Substitutions in an antibody against a staphylococcal GRAM domain-containing protein

The starting design is an antibody Fv modelled against the strands and loops of a GRAM domain-containing protein from Staphylococcus. All structures and effects on binding described here come from computation rather than experiment.

The target, possibly one domain of the protein: MEITTNCSLKTFIYRRVSVPGSLTLTNHHLTFASFSLTNSPLNIQIPLEDIKKVKLKKGIFIKSLGIFYNNDWYVFKYFQDDNYNKIYNHLNQKQK

The starting design: VH: QVQLVQSGAEVKKPGASVKVSCKASGYTLTRFAIHWVRQAPGQGLEWVGWIAFVNGDTFYAQKFRGRVTMTRDTSISTAYMELSRLRSDDTAVYYCARRRSPFSSGALAYWGRGTLVTVSS VL: QAVLTQPPSVSGAPGQRVTISCTGSSSLFEDDDGLHWYQQLPGTAPKLLIYGGDIRRSGVPDRFSGSKSGTSASLAITGLQAEDEADYYCQSVDESSDDEVFGGGTQLTVL

Numbering runs sequentially along each chain, not by an antibody scheme. Heavy-chain CDR-H3 lies along target Phe12 and Ile13 and reaches Asp72 and Tyr74, while CDR-H1 and CDR-H2 gather around target Tyr14. Acidic light-chain residues form salt bridges with the target's Lys10, Arg16, Lys55, Lys57 and Lys77. Each round alters the parent sequence, meaning the best design so far.

1. What does heavy-chain R99T do in CDR-H3? It is expected to hurt, and is dropped. Threonine still rests against target Phe12, as arginine does, but heavy-chain Ala33 loses its backbone hydrogen bond to target Ile13 and its packing on Tyr14. The long arginine may help keep the neighbouring loop seated.

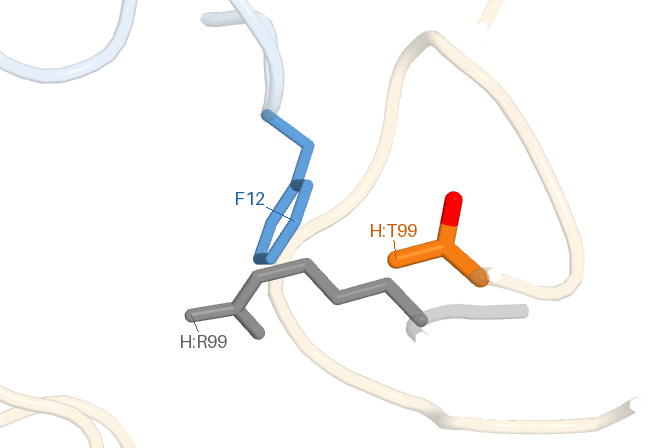
Heavy-chain R99T beside target Phe12, with the old side chain gray, the new one orange and the target blue. Here and below, any dashes link polar atoms that lie close in one sampled model; the text counts only contacts that most of the models share.

2. How does heavy-chain W50R fare in CDR-H2? Little change is expected, so the parent sequence stays. Tryptophan lies against target Tyr14 and Arg15, whereas arginine meets Phe12 and Tyr14 and hydrogen-bonds to the Tyr14 backbone. Heavy-chain Ala33 and Val54 lose their hold on that tyrosine, so gains and losses may cancel.

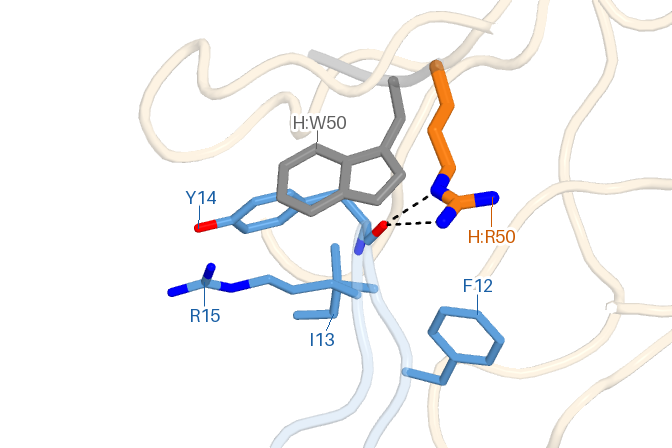
Heavy-chain W50R with target Phe12, Ile13, Tyr14 and Arg15.

3. What follows from heavy-chain F103N in CDR-H3? This substitution is expected to hurt and is not kept. Phenylalanine sits among target Leu9, Leu42, Ile44 and Tyr74. Asparagine retains only Tyr74 and adds a hydrogen bond to Asp72, while contacts around target Tyr14 also loosen. A polar amide probably suits this largely hydrophobic patch poorly.

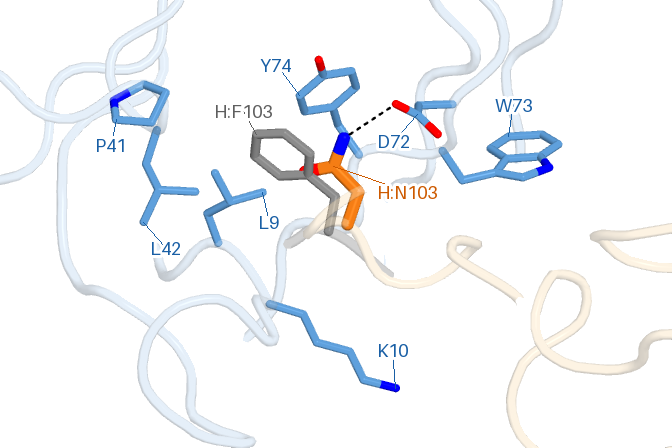
Heavy-chain F103N near target Leu9, Leu42, Asp72 and Tyr74.

4. What if CDR-H3 takes heavy-chain P102I and S104I? Together they are expected to help, and both enter the parent sequence. Heavy-chain Ile102 keeps proline's backbone hydrogen bond to target Phe12 and its contact with Ile13, and also reaches Leu42. Heavy-chain Ile104 settles against target Phe12 and Val75, which serine only grazes. Added hydrophobic burial plausibly outweighs polar contacts lost elsewhere, though neither substitution can be credited alone.

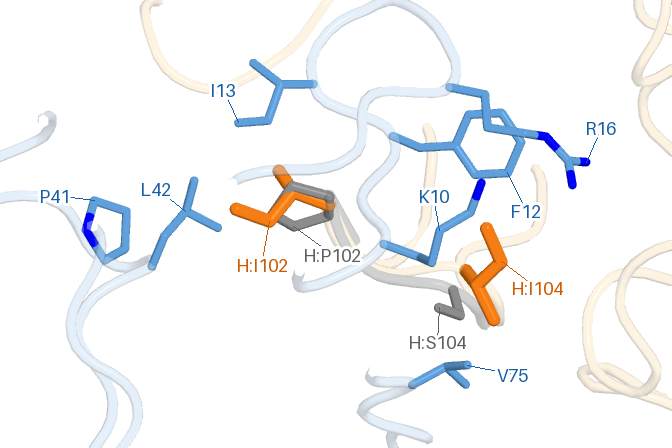
Heavy-chain P102I and S104I with target Phe12, Ile13, Leu42 and Val75.

5. How do heavy-chain S101Y in CDR-H3 and light-chain V93L in CDR-L3 fare together? They are expected to hurt badly, and both are discarded. In the parent sequence, the serine hydrogen-bonds to target Asp72, and the valine touches target Phe12 and makes a backbone hydrogen bond to Arg16. The variant cannot be placed reliably on the target, so crowding by either larger side chain is only a guess.

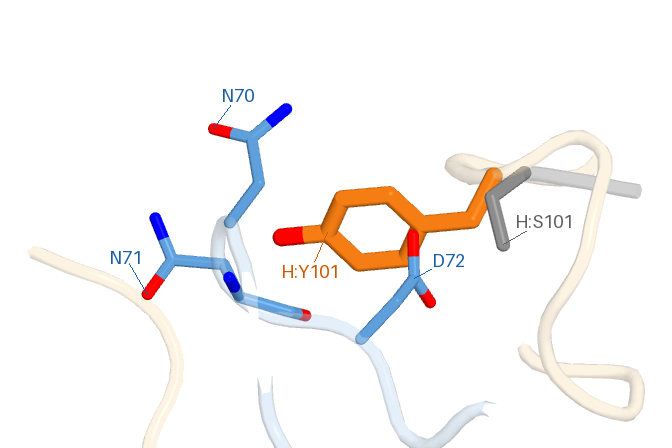
Heavy-chain S101Y laid onto the parent sequence's pose, beside target Asn70, Asn71 and Asp72.

6. What comes of light-chain D31E and D33E in CDR-L1? The pair is expected to help and is carried forward. Light-chain position 31 trades salt bridges with target Arg16 and Lys77 for packing and a salt bridge with Lys57. Light-chain position 33 leaves target Lys55 and Trp73 to pair with Lys10 and Arg16, and light-chain Asp32 gains contact with target Val75. Glutamate carries the same charge farther out, which may let the loop fit this basic surface more comfortably.

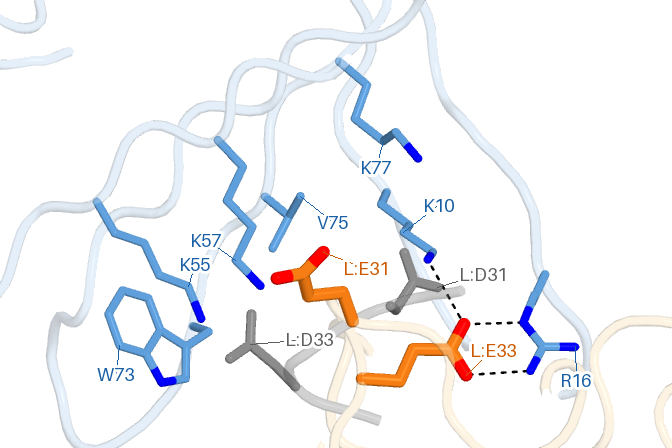
Light-chain D31E and D33E among target Lys10, Arg16, Lys55, Lys57 and Lys77.

7. What about heavy-chain I104T with light-chain E95S in CDR-L3? This combination is expected to hurt, leaving the parent sequence unchanged. The isoleucine, now lying against target Lys10, Trp73 and Val75, gives way to a threonine that hydrogen-bonds to Asp72 instead. Light-chain position 95 only skims target Arg16 either way, but light-chain Val93 and Asp94 lose their backbone hydrogen bonds to it. Either loss could be responsible.

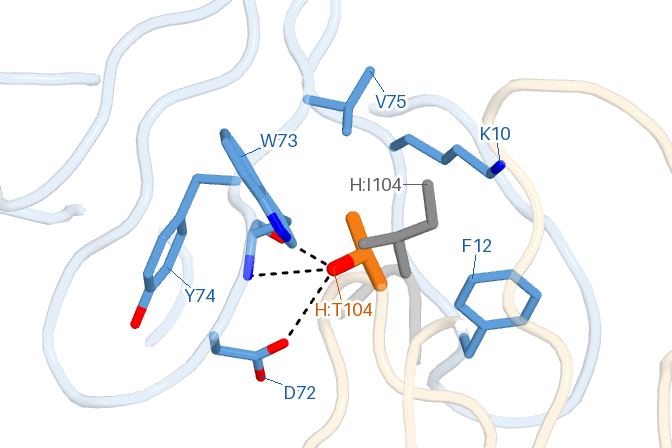
Heavy-chain I104T with target Lys10, Asp72, Trp73 and Val75.

8. What does heavy-chain F103L do? It is expected to help, and joins the parent sequence. Leucine stays against target Asp72 and Tyr74 but gives up phenylalanine's reach to Leu42 and Ile44, while heavy-chain Ile104 gains target Thr11. The contacts do not fully explain the gain. Given the asparagine result, a compact side chain may fit best here provided it is nonpolar.

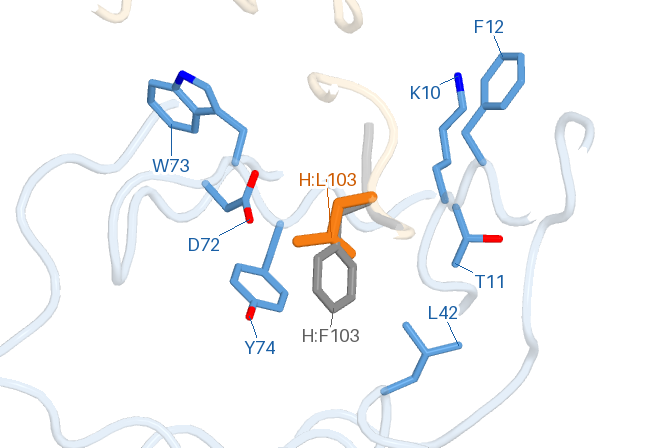
Heavy-chain F103L near target Thr11, Leu42, Asp72 and Tyr74.

9. What happens when light-chain E31D restores the original aspartate? It is expected neither to help nor to hurt, so glutamate stays. The shorter acid leaves target Lys57 and forms salt bridges with Lys10 and Lys77. With several lysines nearby, either length apparently finds a partner.

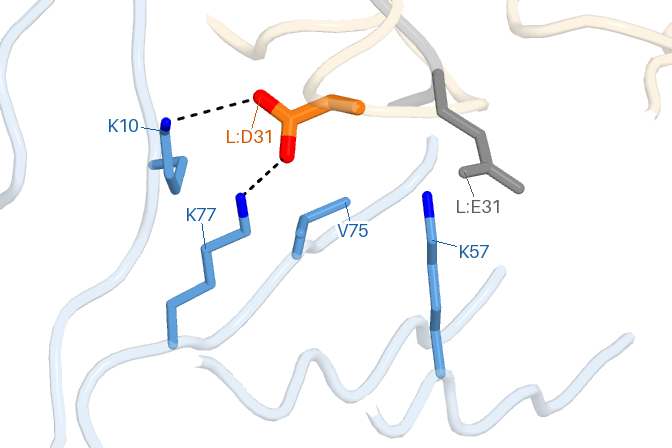
Light-chain E31D among target Lys10, Lys57 and Lys77.

10. How does heavy-chain R31G in CDR-H1 combine with light-chain E33I? The expected effect is about neutral, and neither is kept. Glycine loses arginine's contact with target Pro41, while isoleucine exchanges the salt bridge to target Arg16 for packing against Trp73 and Val75. Contacts around target Tyr14 rearrange too. The new nonpolar contacts may offset the losses.

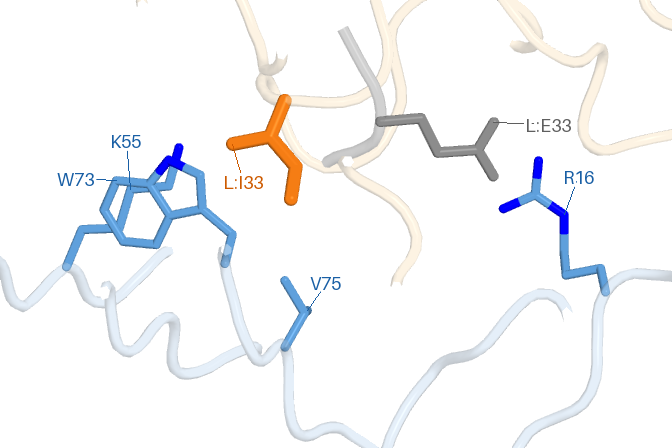
Light-chain E33I with target Arg16, Trp73 and Val75.

11. What results from heavy-chain I102T with light-chain D98L in CDR-L3? They are expected to hurt and are set aside. Threonine preserves the backbone hydrogen bond to target Phe12 and the contact with Ile13, but no longer reaches Leu42. Leucine cannot replace aspartate's salt bridge to target Arg16, and light-chain Glu31 loses its bridge to target Lys57. Reduced packing and lost charge pairing may both contribute.

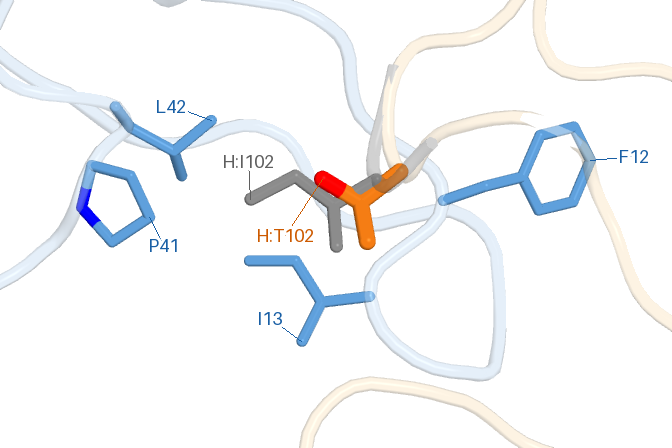
Heavy-chain I102T beside target Phe12, Ile13 and Leu42.

12. Where does heavy-chain R100Y in CDR-H3 lead? No real difference is expected, and arginine remains. Tyrosine keeps the hydrogen bond to the backbone of target Asn71 and leans on that residue, but forfeits the salt bridge to Asp72. The pose shifts and heavy-chain Asn55 gains a hydrogen bond to target Tyr14, which may be part of the compensation.

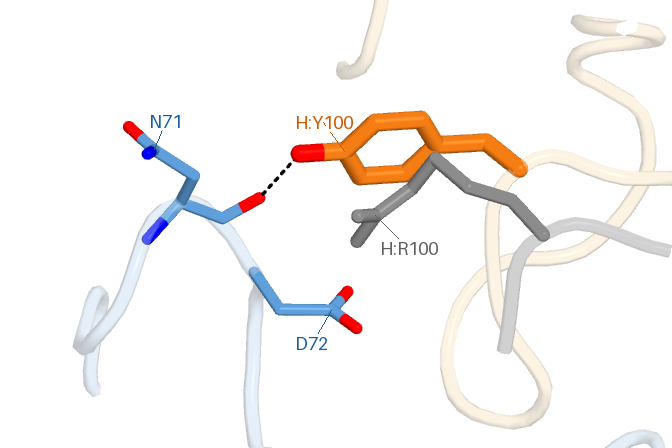
Heavy-chain R100Y with target Asn71 and Asp72.

13. What do light-chain I55R in CDR-L2 and E100V in CDR-L3 do? They are expected to hurt severely, so the parent sequence stands. Arginine touches target Phe68 as isoleucine does, but brings a positive charge close to Lys53. The glutamate only brushes target Phe12, and valine finds no steady contact. Repulsion is a plausible cause, although an effect of valine on its own loop cannot be excluded.

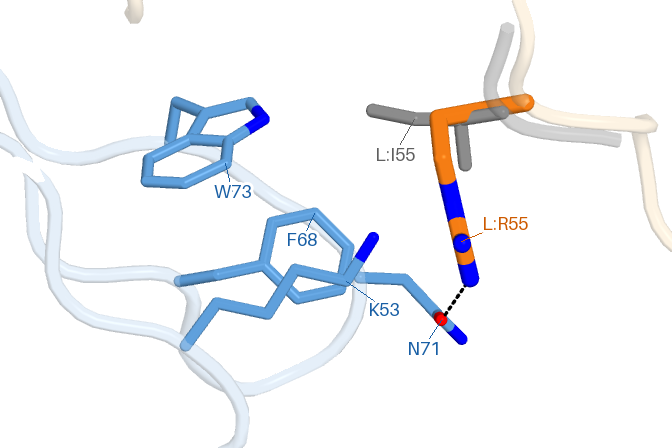
Light-chain I55R near target Lys53 and Phe68.

14. What if heavy-chain I102P comes with heavy-chain I104L? Predicted binding is about level, and both isoleucines stay. Proline retains the backbone hydrogen bond to target Phe12 without the packing on Ile13 and Leu42, while leucine covers target Lys10, Thr11 and Val75 just as isoleucine does. This hints that hydrophobic bulk at heavy-chain position 104 matters more than isoleucine at 102, though no variant isolates it.

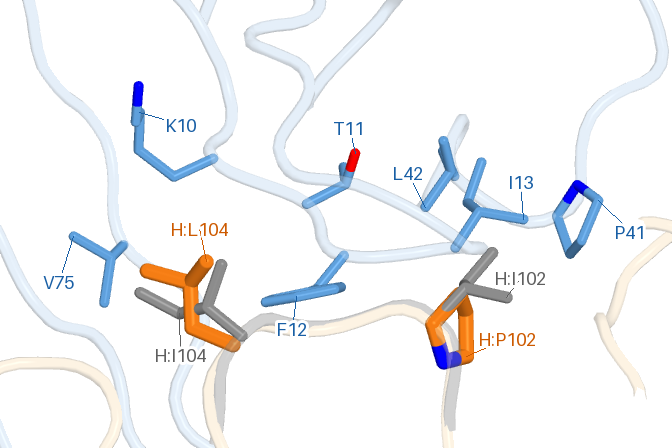
Heavy-chain I102P and I104L with target Lys10, Thr11, Phe12, Ile13, Leu42 and Val75.

15. How do heavy-chain R31D and L103Y fare? Jointly they are expected to hurt, and neither is adopted. Aspartate largely loses arginine's contact with target Pro41. Tyrosine keeps leucine's contacts with target Asp72 and Tyr74, adding Ile44 and a hydrogen bond to the Pro41 backbone. These contacts do not explain the decline, which might reflect tyrosine's bulk or the charge reversal in CDR-H1.

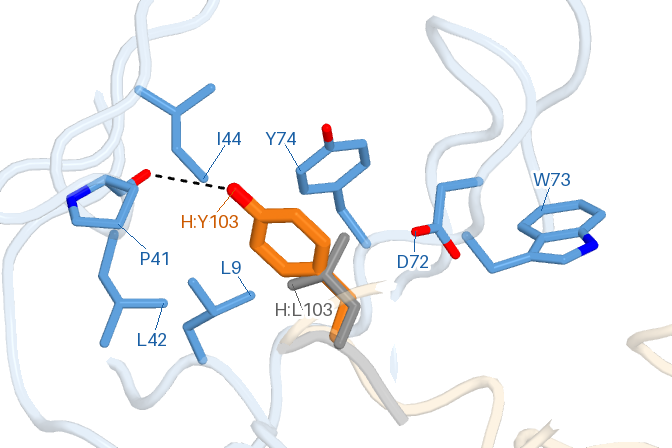
Heavy-chain L103Y among target Pro41, Ile44, Asp72 and Tyr74.

The best design comes from round 8 and carries heavy-chain P102I, F103L and S104I with light-chain D31E and D33E. It is predicted to bind far better than the starting design, through a confidently modelled interface.

Its sequence: VH: QVQLVQSGAEVKKPGASVKVSCKASGYTLTRFAIHWVRQAPGQGLEWVGWIAFVNGDTFYAQKFRGRVTMTRDTSISTAYMELSRLRSDDTAVYYCARRRSILISGALAYWGRGTLVTVSS VL: QAVLTQPPSVSGAPGQRVTISCTGSSSLFEEDEGLHWYQQLPGTAPKLLIYGGDIRRSGVPDRFSGSKSGTSASLAITGLQAEDEADYYCQSVDESSDDEVFGGGTQLTVL

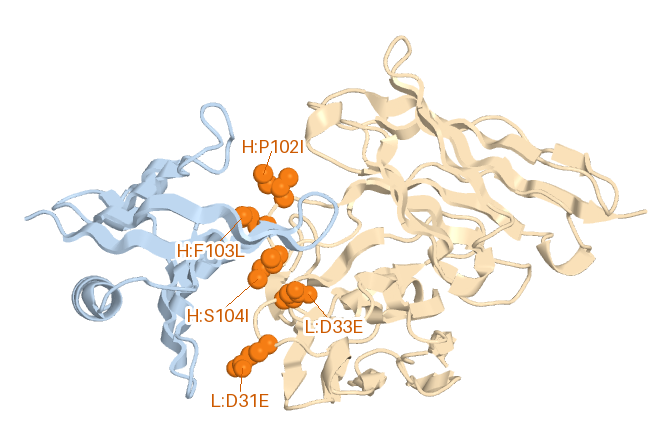
The final complex, with the target pale blue, the antibody pale orange and the side chains that differ from the start as orange spheres.

Against this target, the predictions favor a nonpolar stretch at heavy-chain positions 102 to 104. Position 102 bonds through its backbone to target Phe12, leucine at 103 lies against target Asp72 and Tyr74, and isoleucine or leucine at 104 covers target Lys10, Thr11 and Val75. They also favor keeping heavy-chain Arg99, while heavy-chain positions 50 and 100 each tolerate another large side chain.

On the light chain, the predictions favor an acidic CDR-L1 facing the target's lysines and Arg16, with either acid serving at position 31 and some latitude at 33. Paired substitutions tentatively support retaining light-chain Ile55, Val93 and Asp98, along with heavy-chain Ser101. The changes they appear to disfavor are small polar residues at heavy-chain positions 102 to 104, enlarging heavy-chain 101 and light-chain 93 together, and a positive charge beside target Lys53.